A largely hydrophobic helical surface bordered by charged and polar loops poses a mixed chemical problem: a binder must cover the nonpolar side chains without stranding the polar groups beside them. The site studied here lay on a phospholipid/glycerol acyltransferase domain-containing protein.

Target sequence: MLAALTAFAITSVARLITGARALWLGCTPQPVQRLYYANHSSHGDFVLIWASLPQPLRQHTRPVAGADYWQKPGIRQFLIKRVFNGVLIDRQHNDAQSNPLQPIQDALAQGDSLIFFPEGTRNLSDEPLLAFKSGLFHLASAHPQVEVIPVWIANLNRVMPKGRALPLPLLCTLSFGEPLHLQADESKHAFLDRARQALLALAPKES

Starting minibinder, 77 residues: SKLVLALFAFAFLFVLGMANPNALSEFKKFADDDDDDGGANGILKSVLKEYEDDDEDENEKAMDVAFKFADRLLKSQ

This is the structural model for those sequences.
């Protein structure tokens, strides 16, 4: 009950003050297994995508998140474990004894959809998108039935002139692109580049 | 109820901190609306002081303030 009330509060407030506006440009919202991948500049970016999904899809869509940030006791741990049902990865424990993708692969085996950030870290640089780590390729290779969906997170408040926040609603949009599948004989580098270009193509630009 | 109010207050600060580059300034305005340091605004004011020297970007700092505010507000119940 508390987790459901918290989810309701977060989704209601997110929709009210940011819009959390989903633009389904290359697919439609469907109850099929999907791996949503997106650009990443903030630990909370998955919340925008998650809140933009219809409620039936939210229940089975789990964000992949760093344990180091989200497992702090209190509200953070409650949010990630009980509200969002996140898939926690331990980047400090990826030695030879552990497969860092194992929690993600377990979630996919259960039939869950995922929100995944293939850059592997928050992009704090001046580049629109960092190079992708290999995880996306390995997940697509191991789970060919899963639709891989690019999602561009656009926060127009961060690109506006300095000095003032926009009036409410704050303009945040989520652009969902066409599904990708690993092609026969497609190399890791070729797939990751194609996936990165597909995501960049969703970014809002005048050109 | 106090719990529901606390959850929505948290949700508001959390989402504002995530999306608004001026969120910390807005948080300071909310904290200064009431000169009484004993209530929820007092908790927010105290948390904001702890993050004055934080080296995170404005949105990550604002989210961390929202988390700390919620933890303290819920403990005060």
């Amino acid at each position: 009950m508390l987790a459901a009330l918290t989810a309701f509060a977060i989704t209601s407030v997110a929709r009210l003050i940011t819009g959390a506006r989903a633009l389904w440009l290359g697919c439609t919202p469907q109850p099929v297994q999907r791996l949503y991948y997106a650009n990443h500049s903030s630990h909370g970016d998955f919340v925008l995508i998650w809140a933009s999904l219809p409620q039936p899809l939210r229940q089975h869509t789990r964000p992949v998140a760093g344990a180091d940030y989200w497992q702090k006791p209190g509200i953070r741990q409650f949010l990630i474990k009980r509200v969002f049902n996140g898939v926690l990865i331990d980047r400090q424990h990826n030695d030879a004894q552990s497969n860092p993708l194992q929690p993600i692969q377990d979630a996919l085996a259960q039939g869950d959809s995922l929100i995944f950030f293939p850059e592997g870290t928050r992009n704090l640089s001046d580049e629109p998108l960092l190079a992708f780590k290999s995880g996306l390729f390995h997940l697509a290779s191991a789970h060919p039935q899963v639709e891989v969906i690019p999602v561009w997170i656009a926060n127009l408040n961060r690109v506006m002139p300095k000095g003032r926040a926009l009036p409410l609603p704050l303009l945040c949009t989520l652009s969902f692109g066409e599904p990708l599948h690993l092609q026969a004989d497609e190399s890791k580098h070729a797939f990751l580049d194609r996936a990165r270009q597909a995501l960049l193509a969703l970014a809002p630009k005048e050109s | 109820s106090k719990l529901v109010l606390a959850l929505f207050a948290f949700a508001f600060l959390f989402v504002l901190g995530m999306a608004n580059p001026n969120a910390l300034s807005e948080f300071k305005k909310f904290a200064d609306d009431d000169d009484d340091d004993g209530g929820a605004n007092g908790i927010l004011k105290s948390v904001l002081k702890e993050y004055e020297d934080d080296d995170e970007d404005e949105n990550e700092k604002a989210m961390d303030v929202a988390f700390k505010f919620a933890d303290r507000l819920l403990k005060s119940q």

The binder met the target mainly through its first and fourth helices. Each trial altered the baseline, the best design up to that point. All structures and shifts in binding were computed, and none was checked by experiment.

## Trial 1: positions 3 and 8

L3->W/F8->W enlarged two residues in the binder's first helix, where L3 had touched target L2 and F8 had rested against target F8, A9 and V13. Predicted affinity fell. W8 added target S12, but W3 found no lasting partner, and the hydrogen bond from binder D71 to the target I75 backbone disappeared. The bulky indoles may have shifted the binder, though neither could be blamed individually.

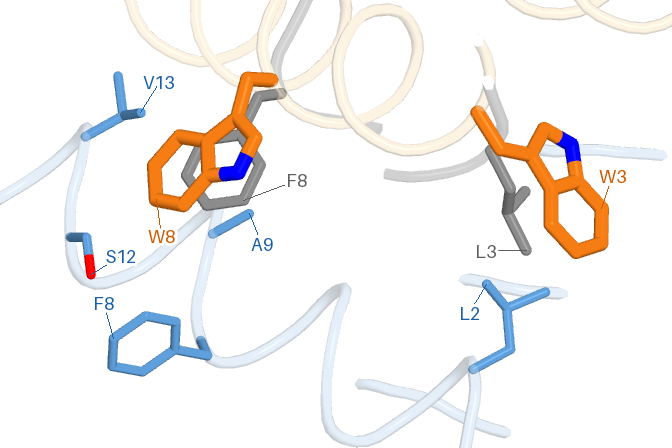
L3->W/F8->W beside target L2, F8, A9, S12 and V13, with old side chains in gray, new ones in orange and target residues in blue. Dashes in these pictures mark polar contacts in a single prediction; some don't hold up in repeat predictions, and the text doesn't count them.

## Trial 2: position 67

F67->Y added a hydroxyl to a fourth-helix ring that sat among target Y69, W70, I75, R76 and L79. The calculation disfavored the swap. Y67 retained only I75, and binder M18 and P21 also lost contacts. This mostly nonpolar pocket probably accommodated the hydroxyl poorly.

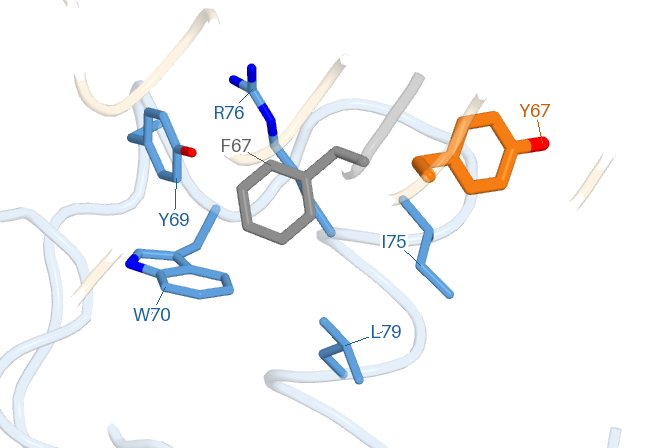
F67->Y among target Y69, W70, I75, R76 and L79.

## Trial 3: position 18

Late in the first helix, M18->I replaced a methionine that touched target G44, V47 and L48 and made a backbone hydrogen bond to target R158. Predicted affinity rose, and this design became the baseline. I18 kept the nonpolar contacts without the hydrogen bond, while binder M63 reached target W70. A compact, branched side chain may have filled the space at less cost in flexibility.

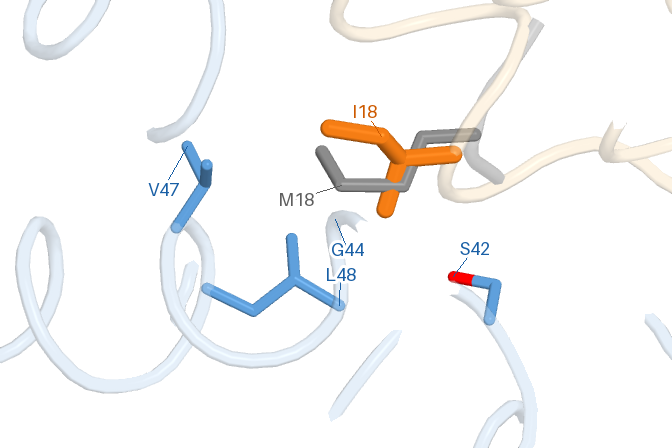
M18->I near target S42, G44, V47 and L48.

## Trial 4: positions 7 and 30

In L7->Y/F30->W, the first-helix leucine had lain against target L2 and L5, whereas F30, in the second helix, had no regular partner. By the model, the variant was less likely to bind. Y7 added target T6, W30 remained unengaged, and binder L3 lost target L2. The tyrosine may have crowded its neighbor, but an effect of W30 on the fold could not be excluded.

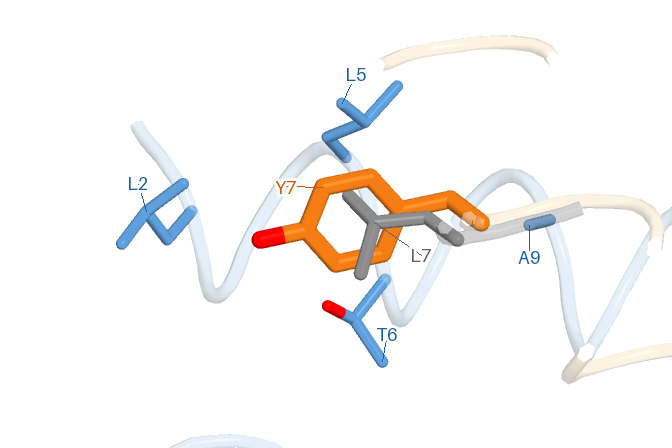
L7->Y with target L2, L5, T6 and A9.

## Trial 5: position 4

V4->T introduced a hydroxyl where the binder's valine only grazed target L5. The swap was predicted to be harmless but brought no gain, and was not kept. T4 settled against L5, suggesting that this peripheral position tolerated some polarity.

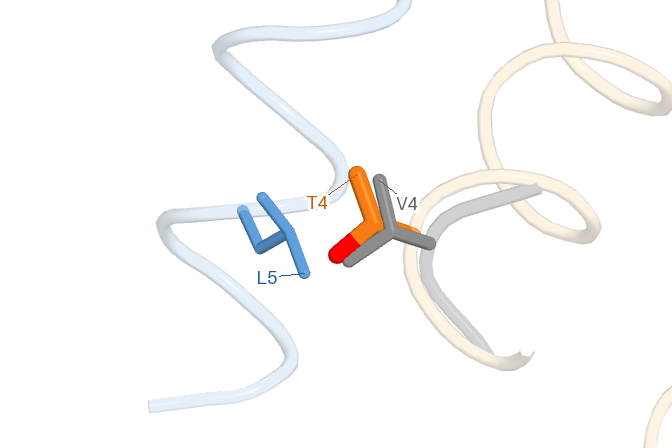
V4->T next to target L5.

## Trial 6: position 16

L16->M lengthened a first-helix side chain that had brushed target I17. Predicted affinity held roughly steady, so the baseline stood. M16 made fuller contact with I17, apparently too small a gain to matter.

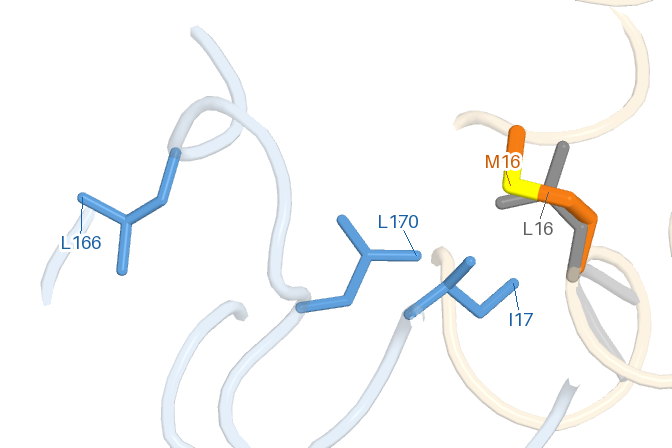
L16->M near target I17, L166 and L170.

## Trial 7: positions 15 and 59

V15->I/N59->Q lengthened a residue in each binding helix. In the baseline, V15 touched target V13 and A14, while N59 had no consistent contact. The calculation favored the pair, and both swaps were carried forward. I15 extended to target I17 and Q59 reached target S42, although binder M63 lost target W70. Each added carbon plausibly closed a gap, but their contributions were not separated.

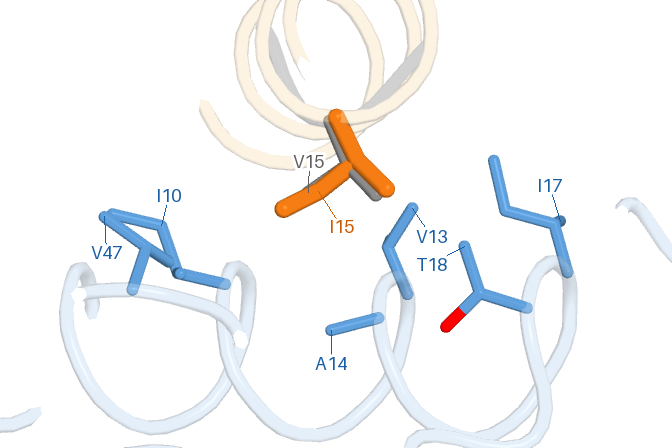
V15->I among target I10, V13, A14, I17, T18 and V47.

## Trial 8: positions 19 and 22

A19->R/N22->Q altered the end of the first helix and the following loop. The A19 backbone had hydrogen-bonded to target N155, and N22 had skimmed target K162. The pair was predicted to be harmful. R19 lay against target T18, L48 and C172 without the N155 bond, and Q22 had no stable partner. Placing a charge in these fairly nonpolar surroundings was one possible cost.

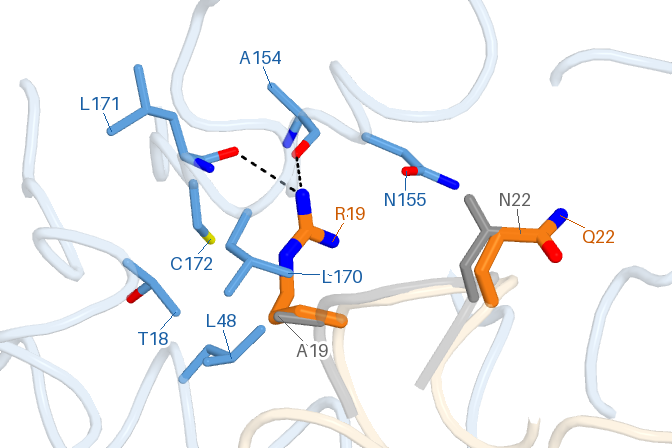
A19->R/N22->Q near target T18, L48, N155, L170 and C172.

## Trial 9: position 71

D71->E extended a fourth-helix acid that touched target I75 and hydrogen-bonded to its backbone. Predicted affinity scarcely moved, and aspartate stayed. E71 still touched I75 but lacked the hydrogen bond, which therefore seemed dispensable.

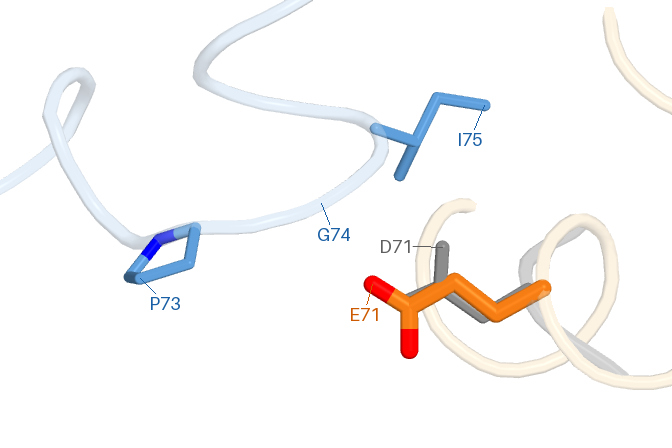
D71->E beside target P73, G74 and I75.

## Trial 10: positions 11 and 57

A11->M/D57->E enlarged a first-helix alanine nestled against target A9, I10 and V13, and a loop aspartate at the fringe of target R122. Predicted affinity fell sharply. M11 kept the same partners and E57 formed a salt bridge with target K162, but binder L3, L7 and F8 each lost contact along the target's first helix. Methionine probably wedged the helices apart, although it was not tested alone.

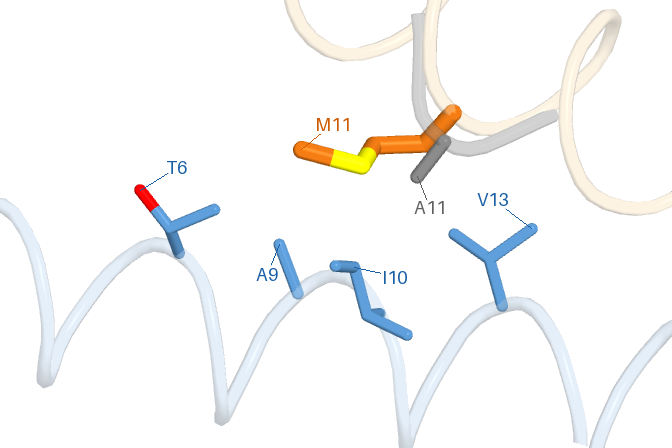
A11->M against target T6, A9, I10 and V13.

## Trial 11: positions 56 and 70

E56->K/A70->G reversed the charge of a binder loop residue with no regular partner and removed a fourth-helix methyl that rested on target I75. The model judged this variant more likely to bind, and it became the baseline. G70 made only glancing contact with I75, and K56 lay near the like-charged target K72, so local contacts did not explain the gain. Elsewhere, binder F14 reached target F84, L16 met target I17, and the I18 backbone hydrogen-bonded to target S42, suggesting that the binder had settled differently.

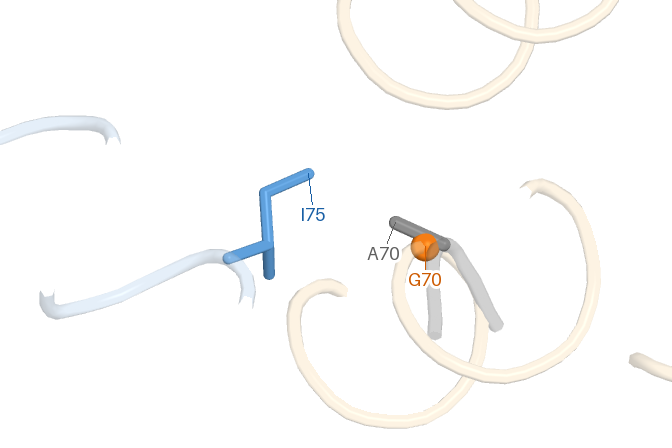
A70->G next to target I75.

## Trial 12: position 4

V4->L enlarged the binder valine, which by then rested on target L5. The calculation was essentially indifferent, and valine was retained. L4 lost that contact, again suggesting that the position contributed little.

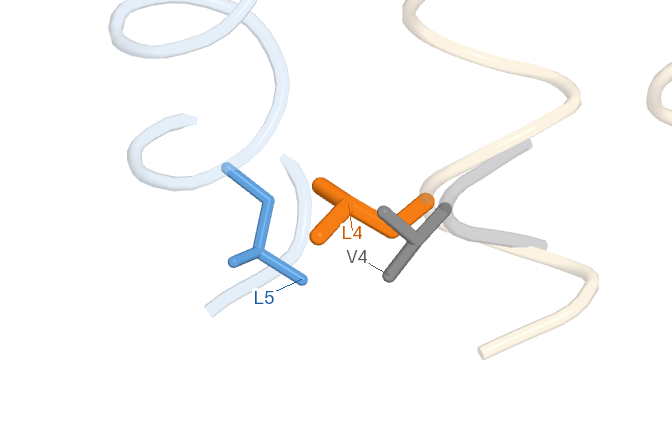
V4->L near target L5.

## Trial 13: positions 13 and 71

L13->A/D71->E shortened a first-helix leucine with no lasting target contact and lengthened the acid bonded to the target I75 backbone. Predicted affinity was about the same, and neither swap was adopted. A13 remained outside the interface and E71 preserved the hydrogen bond, so little appeared to have changed.

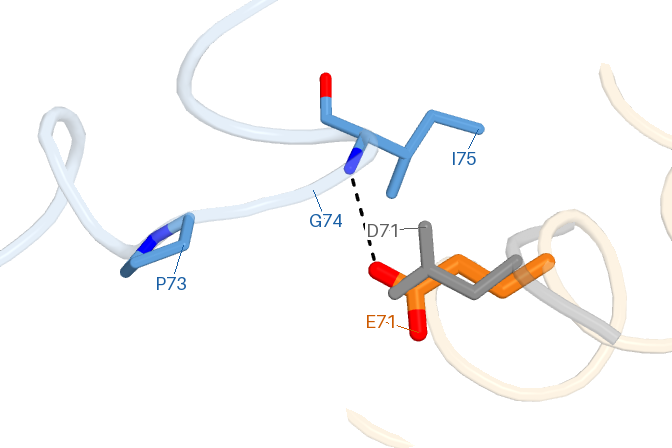
D71->E alongside target P73, G74 and I75.

## Trial 14: position 7

L7->I moved the branch point of a binder side chain lying on target L5. The swap was predicted to be neutral, leaving the baseline in place. I7 added target T6 while binder L3 lost target L2, perhaps an even exchange.

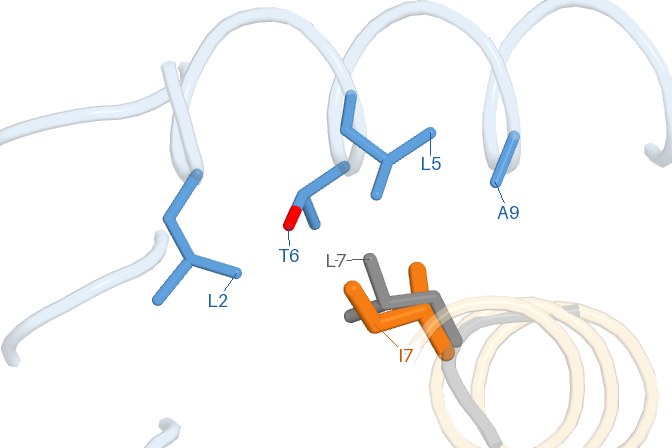
L7->I with target L2, L5, T6 and A9.

## Trial 15: positions 20 and 71

N20->A/D71->E trimmed a loop asparagine that touched target L170 and again extended the acid at target I75. By the model, binding was about as likely as before, and the pair was set aside. A20 still met L170 and E71 kept the backbone hydrogen bond, suggesting that the asparagine's amide was not needed.

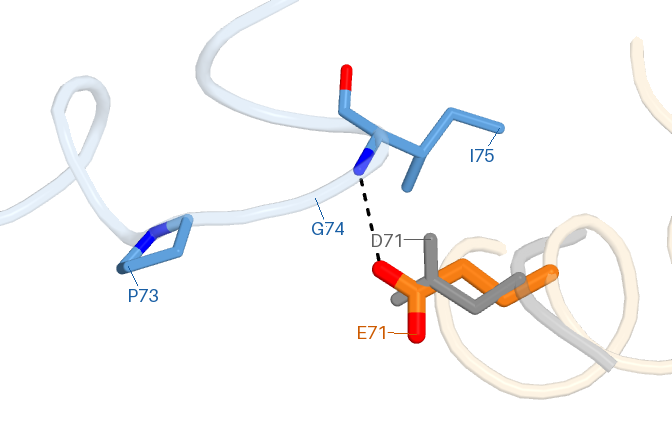
D71->E near target P73, G74 and I75.

## Trial 16: position 12

F12->V removed a first-helix ring that spanned target V13 and I17. Predicted affinity changed little, and phenylalanine was kept. V12 touched only V13, but binder I15 and L16 may have covered I17 adequately.

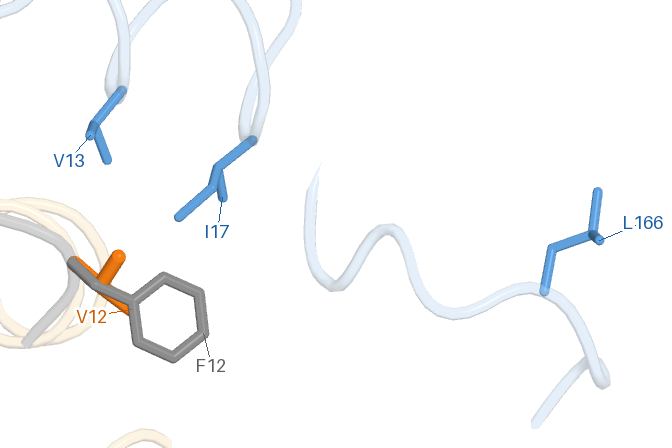
F12->V beside target V13, I17 and L166.

## The resulting design

The best design came from trial 11 and carried V15->I/M18->I/E56->K/N59->Q/A70->G. Its predicted affinity was far above that of the starting binder, and its interface was modelled with confidence.

Final sequence: SKLVLALFAFAFLFILGIANPNALSEFKKFADDDDDDGGANGILKSVLKEYEDDDKDEQEKAMDVAFKFGDRLLKSQ

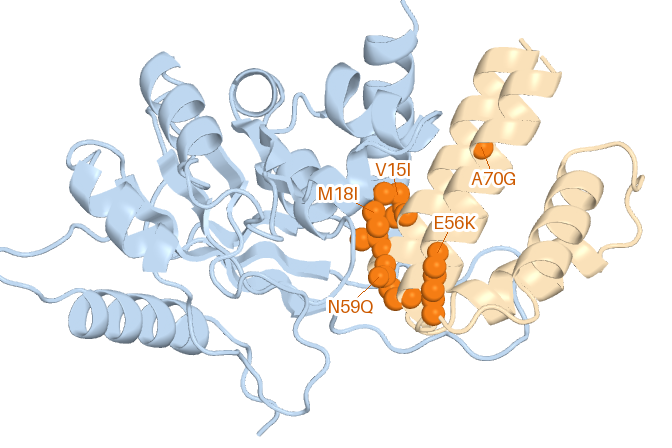
The final complex, with the target in pale blue, the binder in pale orange and the side chains that differ from the start as orange spheres.

The predictions favored a close, nonpolar fit along the binder's first helix. F8, A11, F12 and I15 followed the target helix from F8 to I17, while binder F10 and F14 reached target L79. Isoleucine was preferred to methionine at position 18, against target G44, V47 and L48, and isoleucine at 15 belonged to a favored pair. On the fourth helix, phenylalanine was preferred to tyrosine at 67, in the pocket around target W70 and I75. Polar residues lined the rim: binder D57 and E60 paired with target R122, D64 with target R76, and Q59 hydrogen-bonded to target R122 and the H43 backbone.

Binder positions 4, 12, 13, 16 and 20 tolerated the swaps tried, and 71 accepted either acid. The calculations argued against a hydroxyl at 67 and, less certainly because those swaps came in pairs, against larger aromatics at 3, 7 and 8, a long side chain at 11, and arginine at 19.